Mutations in a minibinder against a Stenotrophomonas protein

The target was a cyclic nucleotide-binding domain-containing protein from Stenotrophomonas.

Target sequence: MKPSITYLHLLRHTPFFASLSTAQLRHAIDHSREWEVAAGTPLLGTATAEGRDDYWVLLDGGWELRYRGQVLRSGHADPGTWFSTTQLGPEPFELVTNAHSYVMQIPAQDMDAMLAQGFDFTARMDAGRALYQRLRDGTRPLTP

Starting binder sequence: SFYDQIQYPGPVRSAEELARKRLTPGEREEYLHLAEKKLRHVEEDFRAGKISEENYRSAKRTIEDIIAALRAKQ

Computed backbone of the complex, before any changes:
Amino acid sequence: MKPSITYLHLLRHTPFFASLSTAQLRHAIDHSREWEVAAGTPLLGTATAEGRDDYWVLLDGGWELRYRGQVLRSGHADPGTWFSTTQLGPEPFELVTNAHSYVMQIPAQDMDAMLAQGFDFTARMDAGRALYQRLRDGTRPLTP
Amino acid sequence: SFYDQIQYPGPVRSAEELARKRLTPGEREEYLHLAEKKLRHVEEDFRAGKISEENYRSAKRTIEDIIAALRAKQ
């Protein structure tokens, strides 16, 4: 690993951010929080109150969403590379890493502001929404 | 808890590692900006009771060392 890697470099190689300019990437970094986490780290669950509807983005590694008795596993290049509780119904859930991962938390209001300013997340967000719709419907297998 | 299981410095490793590196002015600015942001967030999270005192002191010391190393490169 190169010691000079910045978050700007990391985001440029994260598909969720692929359509953003350098200035937009810096804005996203300035309006988010990011962490390096071990495998098996619970990020968010039913008991979470503060920041419950924030957006989470998997920058590198892997995680799984457990919801309605189903398990959805995603890597940083998959449709499930981002998550928000706004995609779920009222049932219990848990989002947990399944590998050493880099994750970003974007407050809901900052995500809304970026969207209003024309930041283009459309392709990745639409793919994720379709995935989560299938999860809510329970009509598709969640394992590949 | 999540906050007690995480590392605040992220991909930027350590003050010693950064001190040995030759950085462009742009890279130095980006590292410094990120480190200052992380320091603010560590303080906020500790004040809010989200992280343990042990993790707070460890993260704060690491980030402050990084900031000092980056400022010394001017």
């Amino acid at each position: 690993m190169k010691p000079s890697i910045t978050y700007l470099h990391l985001l440029r190689h994260t598909p969720f951010f692929a359509s953003l300019s350098t200035a937009q990437l810096r804005h996203a970094i300035d309006h988010s929080r990011e962490w390096e986490v071990a495998a098996g780290t619970p990020l968010l669950g039913t008991a979470t109150a503060e920041g419950r509807d924030d957006y989470w983005v998997l920058l590198d590694g892997g995680w799984e969403l457990r919801y309605r008795g189903q398990v959805l596993r995603s890597g940083h290049a998959d449709p499930g590379t981002w998550f928000s509780t706004t995609q779920l119904g009222p049932e219990p859930f848990e989002l947990v890493t399944n590998a050493h991962s880099y994750v970003m938390q974007i407050p809901a209001q900052d995500m809304d502001a970026m969207l209003a300013q024309g930041f283009d997340f459309t392709a990745r967000m639409d793919a994720g929404r379709a995935l989560y719709q299938r999860l809510r419907d329970g009509t598709r297998p969640l394992t590949p | 808890s999540f906050y007690d299981q995480i590392q605040y410095p992220g991909p930027v490793r350590s003050a010693e590692e950064l001190a040995r590196k030759r950085l462009t002015p742009g890279e130095r600015e980006e590292y410094l900006h990120l480190a200052e942001k992380k320091l603010r967030h560590v303080e906020e999270d500790f004040r809010a009771g989200k992280i343990s005192e042990e993790n707070y002191r460890s993260a704060k010391r690491t980030i402050e060392d990084i900031i000092a190393a980056l400022r010394a490169k001017q």

All structures and binding outcomes described here were predicted by a model, and none was measured in the laboratory.

Trial 1. The mutation I6V shortened a binder loop residue that lay against target W35 and V37. It came out about level with the starting design, which remained the reference, the best design so far and the basis for the next mutation. Valine made no lasting contact with the target, suggesting that the isoleucine's packing was dispensable in this setting.

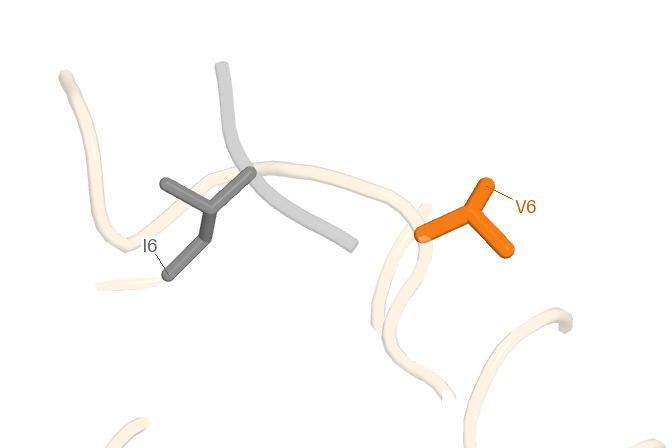
I6V, with the old binder laid onto the new pose, the old side chain gray and the new one orange; target residues, blue in other close-ups, are too distant to appear. The close-ups each come from a single predicted structure, whose polar contacts are dashed; the text goes by what most predictions agree on, which may be fewer bonds.

Trial 2. F2Y added a hydroxyl to a binder loop phenylalanine nestled among target W35, T41, L43 and W56. The modelled interaction got weaker. Tyrosine only grazed target W35 and Q105, probably because this largely nonpolar patch accommodated a polar tip poorly.

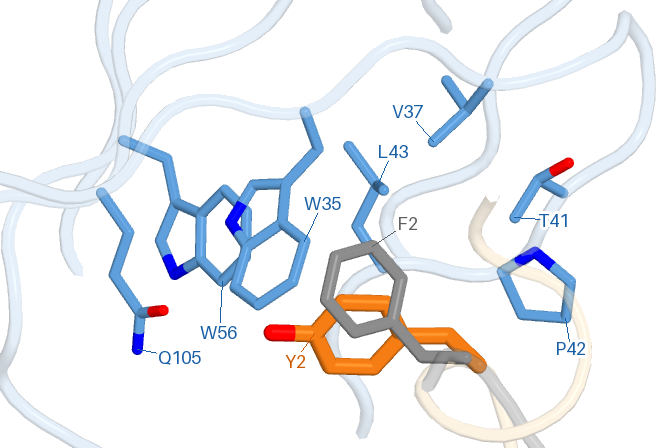
F2Y with target W35, T41, L43, W56 and Q105.

Trial 3. In the binder's second helix, Y31 rested on target I5 and T6 and hydrogen-bonded to the I5 backbone. Removing its hydroxyl with Y31F left the prediction essentially unchanged. Phenylalanine kept the packing without the hydrogen bond, which therefore seemed to contribute little.

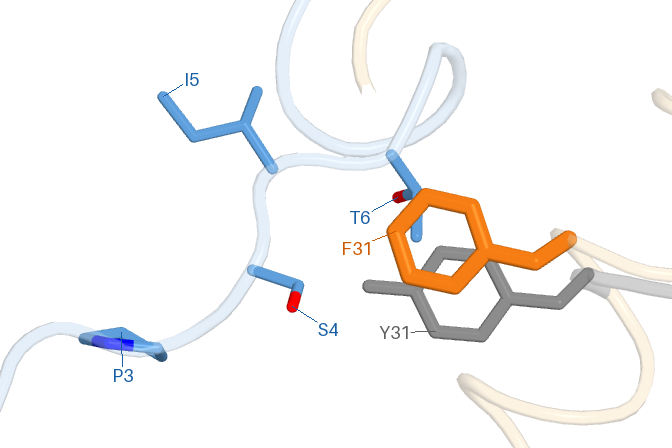
Y31F with target P3, S4, I5 and T6.

Trial 4. E17A removed a negative charge from the binder's first helix, at a position with no stable target contact. The variant was neither superior nor inferior by the score. Alanine also stayed clear of the target, consistent with a site outside the interface.

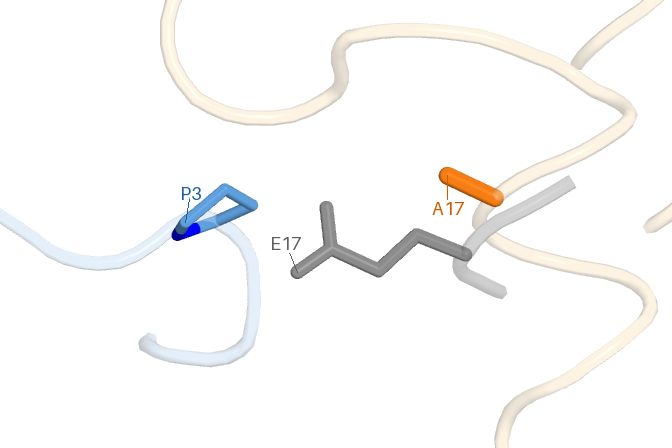
E17A with target P3.

Trial 5. K37R replaced a lysine in the binder's second helix that formed a salt bridge with target E34 and hydrogen bonds to the backbone of I29 and S32. The modelled interaction held steady. Arginine preserved these bonds and leaned on target I29, while binder K38 stopped packing against E34. Either positive side chain apparently served.

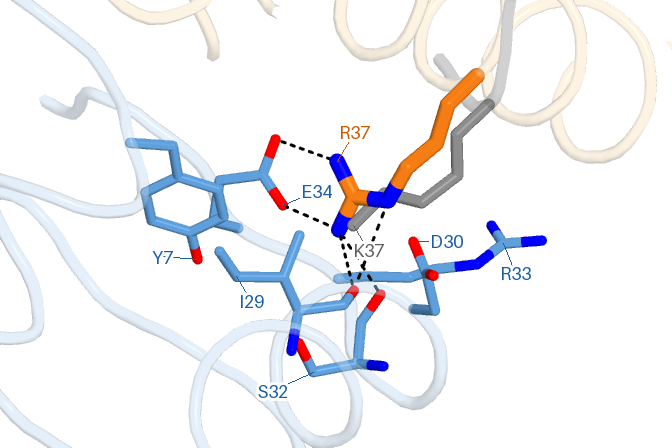
K37R with target I29, S32 and E34.

Trial 6. E17D shortened the binder's noncontacting glutamate while preserving its charge. The prediction put it on a par with the reference. Aspartate found no regular partner on the target either, so the interface presumably had little to gain or lose.

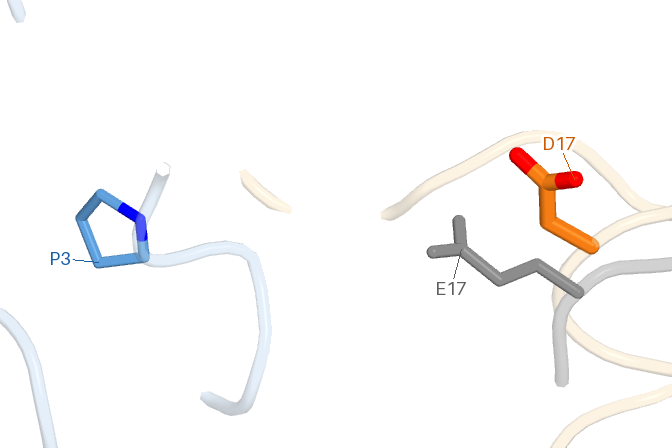
E17D with target P3.

Trial 7. H41, in the binder's second helix, lay against target R33 before the mutation H41T. The variant came out behind in the prediction. Threonine still touched R33, and binder K37 gained packing with target D30. The contacts gave no clear cause, although a flat histidine ring may cover an arginine better than a small branched side chain does.

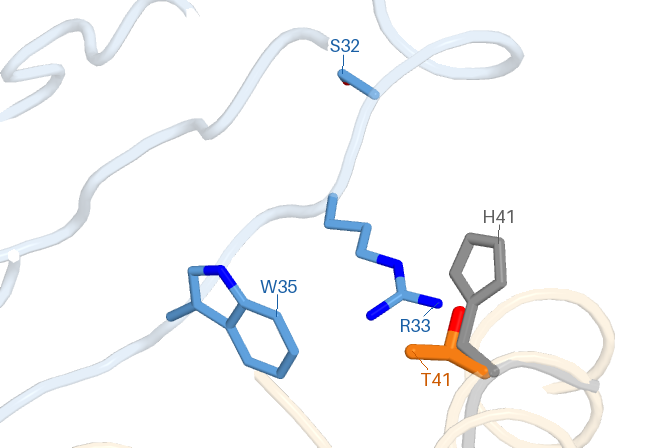
H41T with target S32, R33 and W35.

Trial 8. K38W exchanged a lysine in the binder's second helix that engaged target E34 through packing, a salt bridge and a hydrogen bond to its backbone. Predicted binding stayed much the same. Tryptophan made just a hydrogen bond to E34, which may have been enough to offset the missing charge pair.

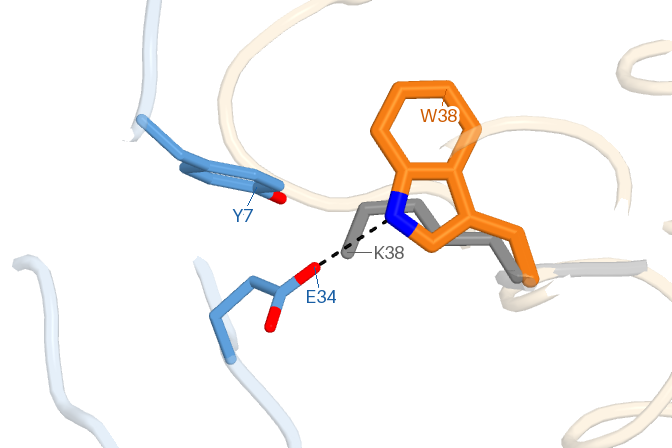
K38W with target Y7 and E34.

Trial 9. E44R reversed the charge of a residue in the binder's second helix that was salt-bridged to target R33. By the score, the result was inferior. The new arginine placed its positive charge near R33, so repulsion had probably replaced attraction.

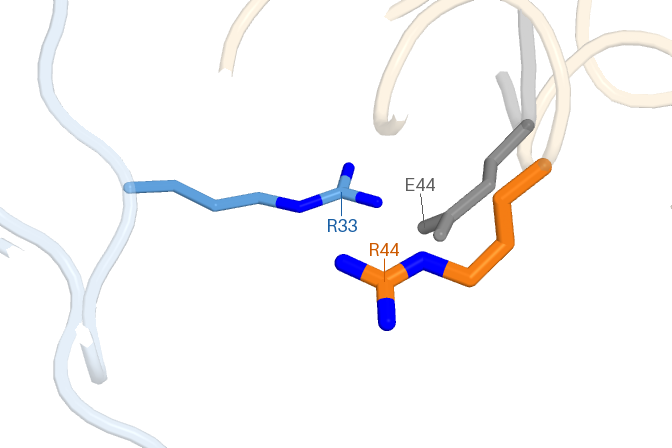
E44R with target R33.

Trial 10. E44Q turned the same binder glutamate, the partner of target R33, into a neutral amide. This variant roughly matched the reference in the prediction. Glutamine hydrogen-bonded to R33, suggesting that a compatible polar group sufficed here even without a negative charge.

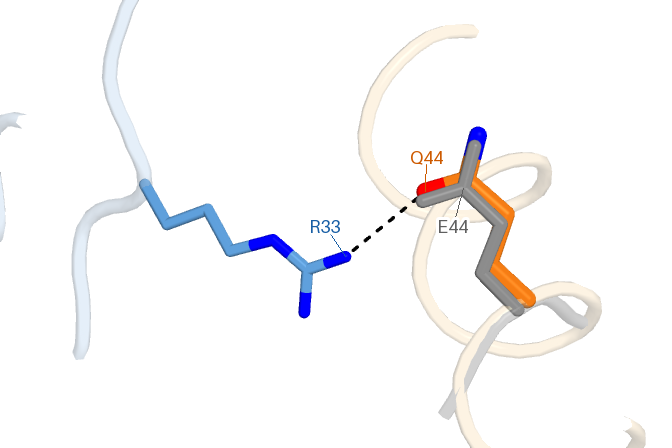
E44Q with target R33.

Trial 11. G10L gave a side chain to a binder loop glycine that only brushed target Y7. The variant came out ahead in the prediction and became the reference. Leucine itself still scarcely reached Y7, but neighbouring binder P9 gained a hydrogen bond from its backbone to that tyrosine, while binder E30 lost its salt bridge with target R26. The benefit may have been indirect, since replacing glycine restricts the shapes a loop can adopt.

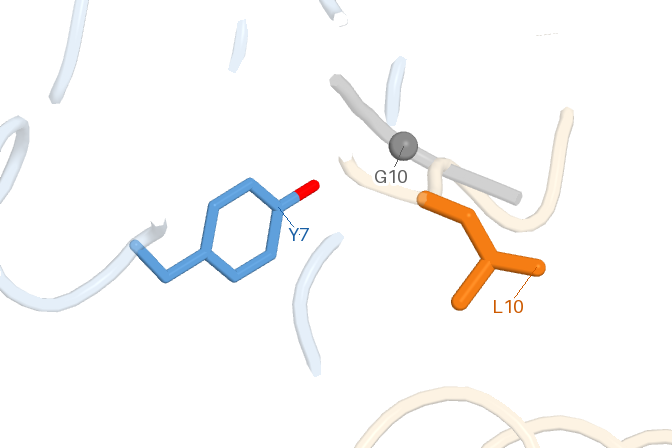
G10L with target Y7.

Trial 12. F2V removed the binder ring that, in the new reference, sat against target W35, L43 and W56. A weaker modelled interaction followed. Valine touched W35 and L43 and made a main-chain hydrogen bond with target P42, but did not reach W56. Binder Q5, I6 and R13 also lost contacts with target T41, V37 and Y102, respectively. The smaller residue probably filled the patch too poorly to hold the loop in place.

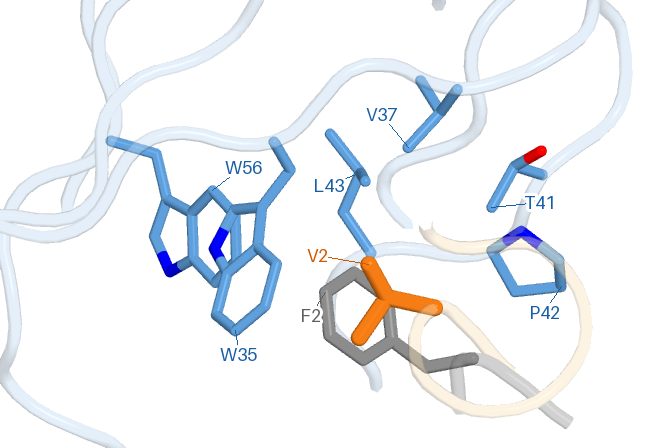
F2V with target W35, P42, L43 and W56.

Trial 13. K38N put a short amide in place of the binder lysine that lay along target E34 and paired with its charge. The design fell behind in the prediction. Asparagine had no persistent target contact, and binder P9 lost its hydrogen bond to target Y7 and its packing with E36 and Y102. Binder P11 and E30 gained bonds to target S4 and R26, respectively. Unlike lysine or tryptophan, asparagine was perhaps too short to reach E34.

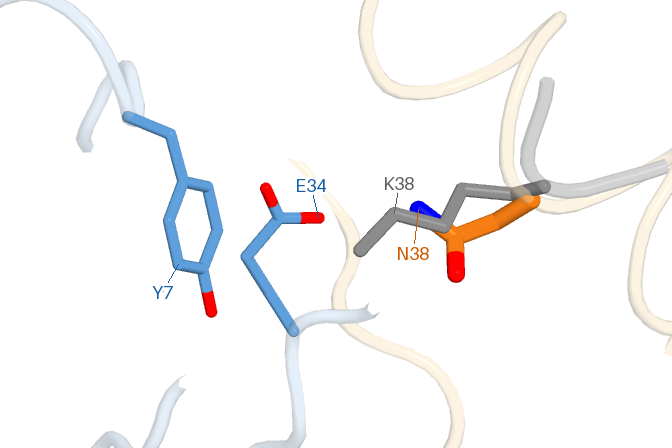
K38N with target Y7 and E34.

Trial 14. I6V was made again, now in the binder carrying G10L, where the isoleucine still contacted target W35 and V37. It proved superior by the score, and the reference thereafter carried both mutations. This time valine kept the packing, although binder Q5 lost a hydrogen bond to target T41. The contacts did not explain the gain, but the loop altered by G10L may have seated the shorter side chain more comfortably.

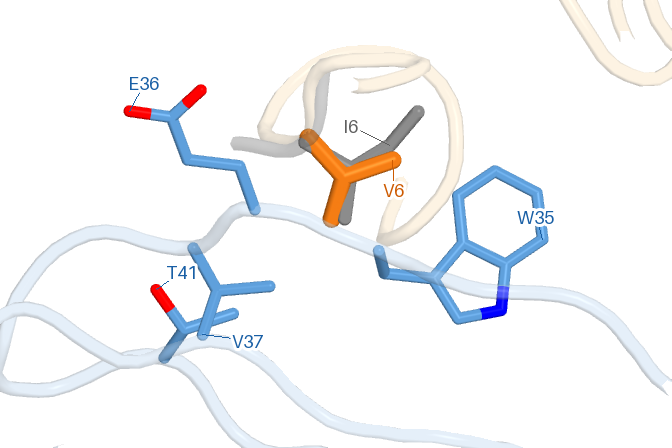
I6V with target W35, E36, V37 and T41.

Trial 15. Y8W enlarged an aromatic residue of the binder loop that rested on target W35. The modelled interaction got much weaker. Tryptophan still lay against W35, while binder F2 gained packing with target T41 and binder K38 a hydrogen bond to the target E34 backbone. These changes did not account for so large a loss; the bulkier ring may have strained the loop.

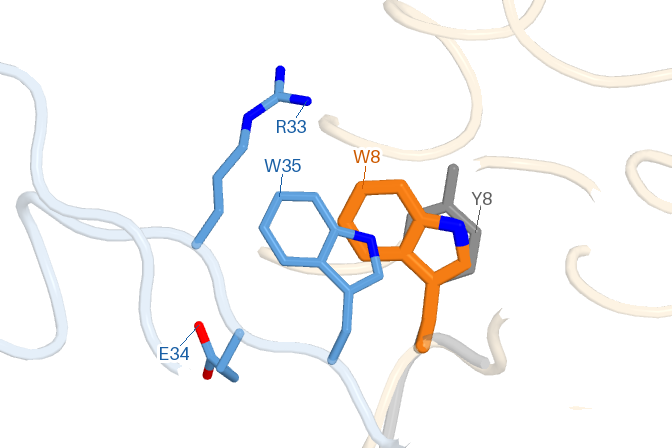
Y8W with target R33, E34 and W35.

Trial 16. F2M substituted a flexible nonpolar chain for the binder ring touching target W35, L43 and W56. It finished far behind the reference in the prediction. Methionine reached the same residues, but in the second helix binder E30 lost its hold on target L8, and binder L34 parted from target Y7. A rigid phenyl ring may have helped to orient the whole binder in a way that hydrophobicity alone could not.

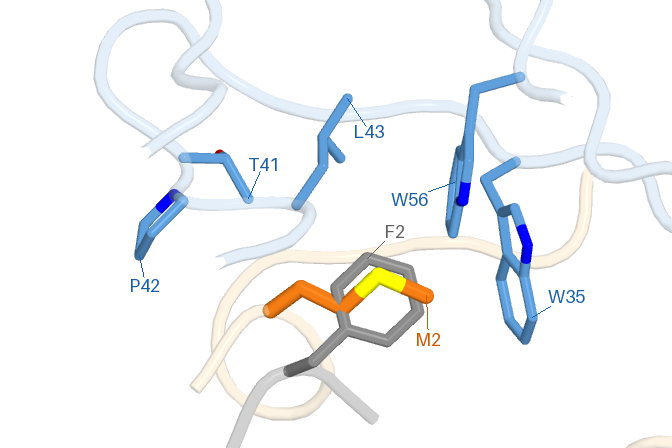
F2M with target W35, L43 and W56.

Trial 17. P9F replaced a binder loop proline that fitted among target Y7, E34, W35, E36 and Y102, with its backbone hydrogen-bonded to Y7. The variant was inferior by the score. Phenylalanine added contact with target L10 and a main-chain hydrogen bond with E34, but gave up the Y7 bond and the E36 packing. Proline's compact ring and constrained backbone probably suited the site better.

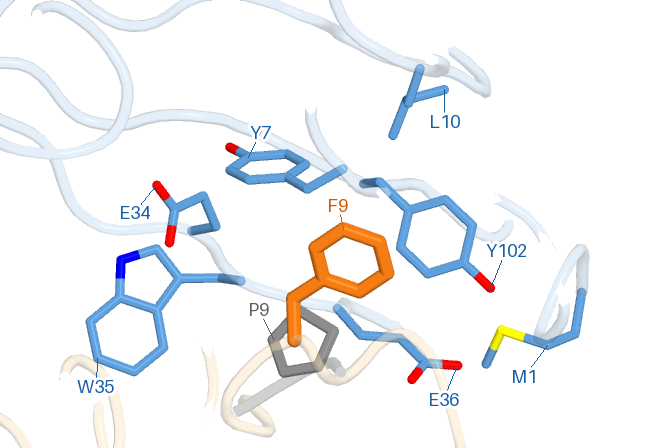
P9F with target Y7, L10, E34, W35, E36 and Y102.

Trial 18. E17I introduced a branched nonpolar residue where the binder's glutamate had stood apart from the target. The modelled interaction weakened. Isoleucine made glancing contact with target I5, binder P9 lost its hydrogen bond to target Y7, and binder K38 gained one to the target E34 backbone. Since alanine and aspartate had been tolerated earlier, nonpolar bulk disturbing the loop was a likelier cause than loss of charge.

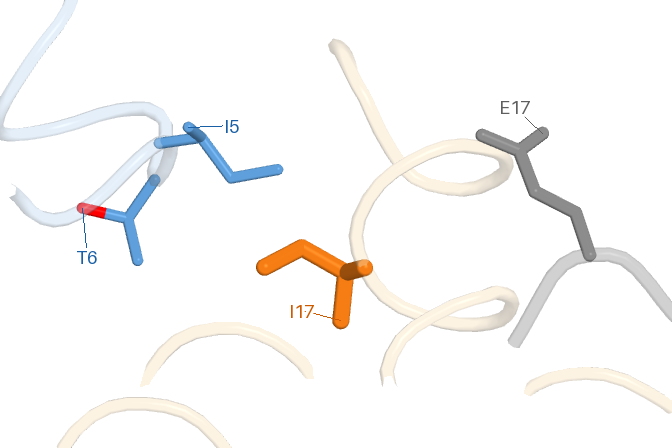
E17I with target I5 and T6, the old binder laid onto the new pose.

Trial 19. A48R lengthened a residue in the binder's second helix that had no consistent target contact. The prediction showed no appreciable change, and the reference was retained. Arginine formed a salt bridge with target E50 but also approached the positive target R33, so attraction and repulsion may have cancelled. Elsewhere, binder E30 gained a hydrogen bond to the target Y7 backbone.

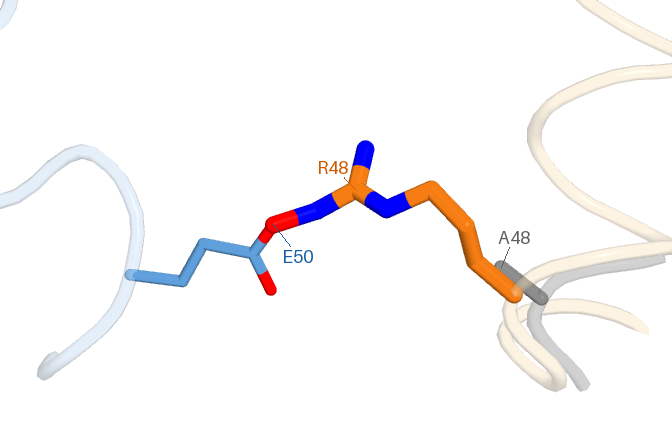
A48R with target E50.

The best design overall carried I6V and G10L. It came out far ahead of the starting binder in the prediction, and its interface was modelled with confidence.

Final binder sequence: SFYDQVQYPLPVRSAEELARKRLTPGEREEYLHLAEKKLRHVEEDFRAGKISEENYRSAKRTIEDIIAALRAKQ

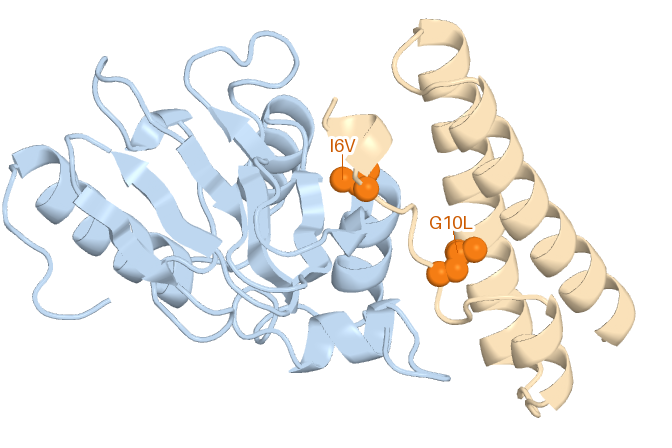
The final complex, with the target pale blue, the binder pale orange and the side chains changed by I6V and G10L as orange spheres.

Against this target, the predictions favored a binder loop closely fitted around target W35. Binder position 2 did best with phenylalanine against target W35, L43 and W56, position 8 with tyrosine beside W35, and position 9 with proline among target Y7, E36 and Y102. Leucine was preferred to glycine at binder position 10, and valine at position 6 helped only once that leucine was present.

Along the binder's second helix, the predictions favored complementary polar side chains: lysine or arginine at 37 and a long hydrogen-bond donor at 38 for target E34, with histidine at 41 and glutamate or glutamine at 44 for target R33. Binder H33, D45 and K50 also paired with target D30, R33 and E50, respectively, but were never varied. The binder changes predicted to be worth avoiding were tyrosine, valine or methionine at 2, larger rings at 8 or 9, isoleucine at 17, short side chains at 38 or 41, and a positive charge at 44.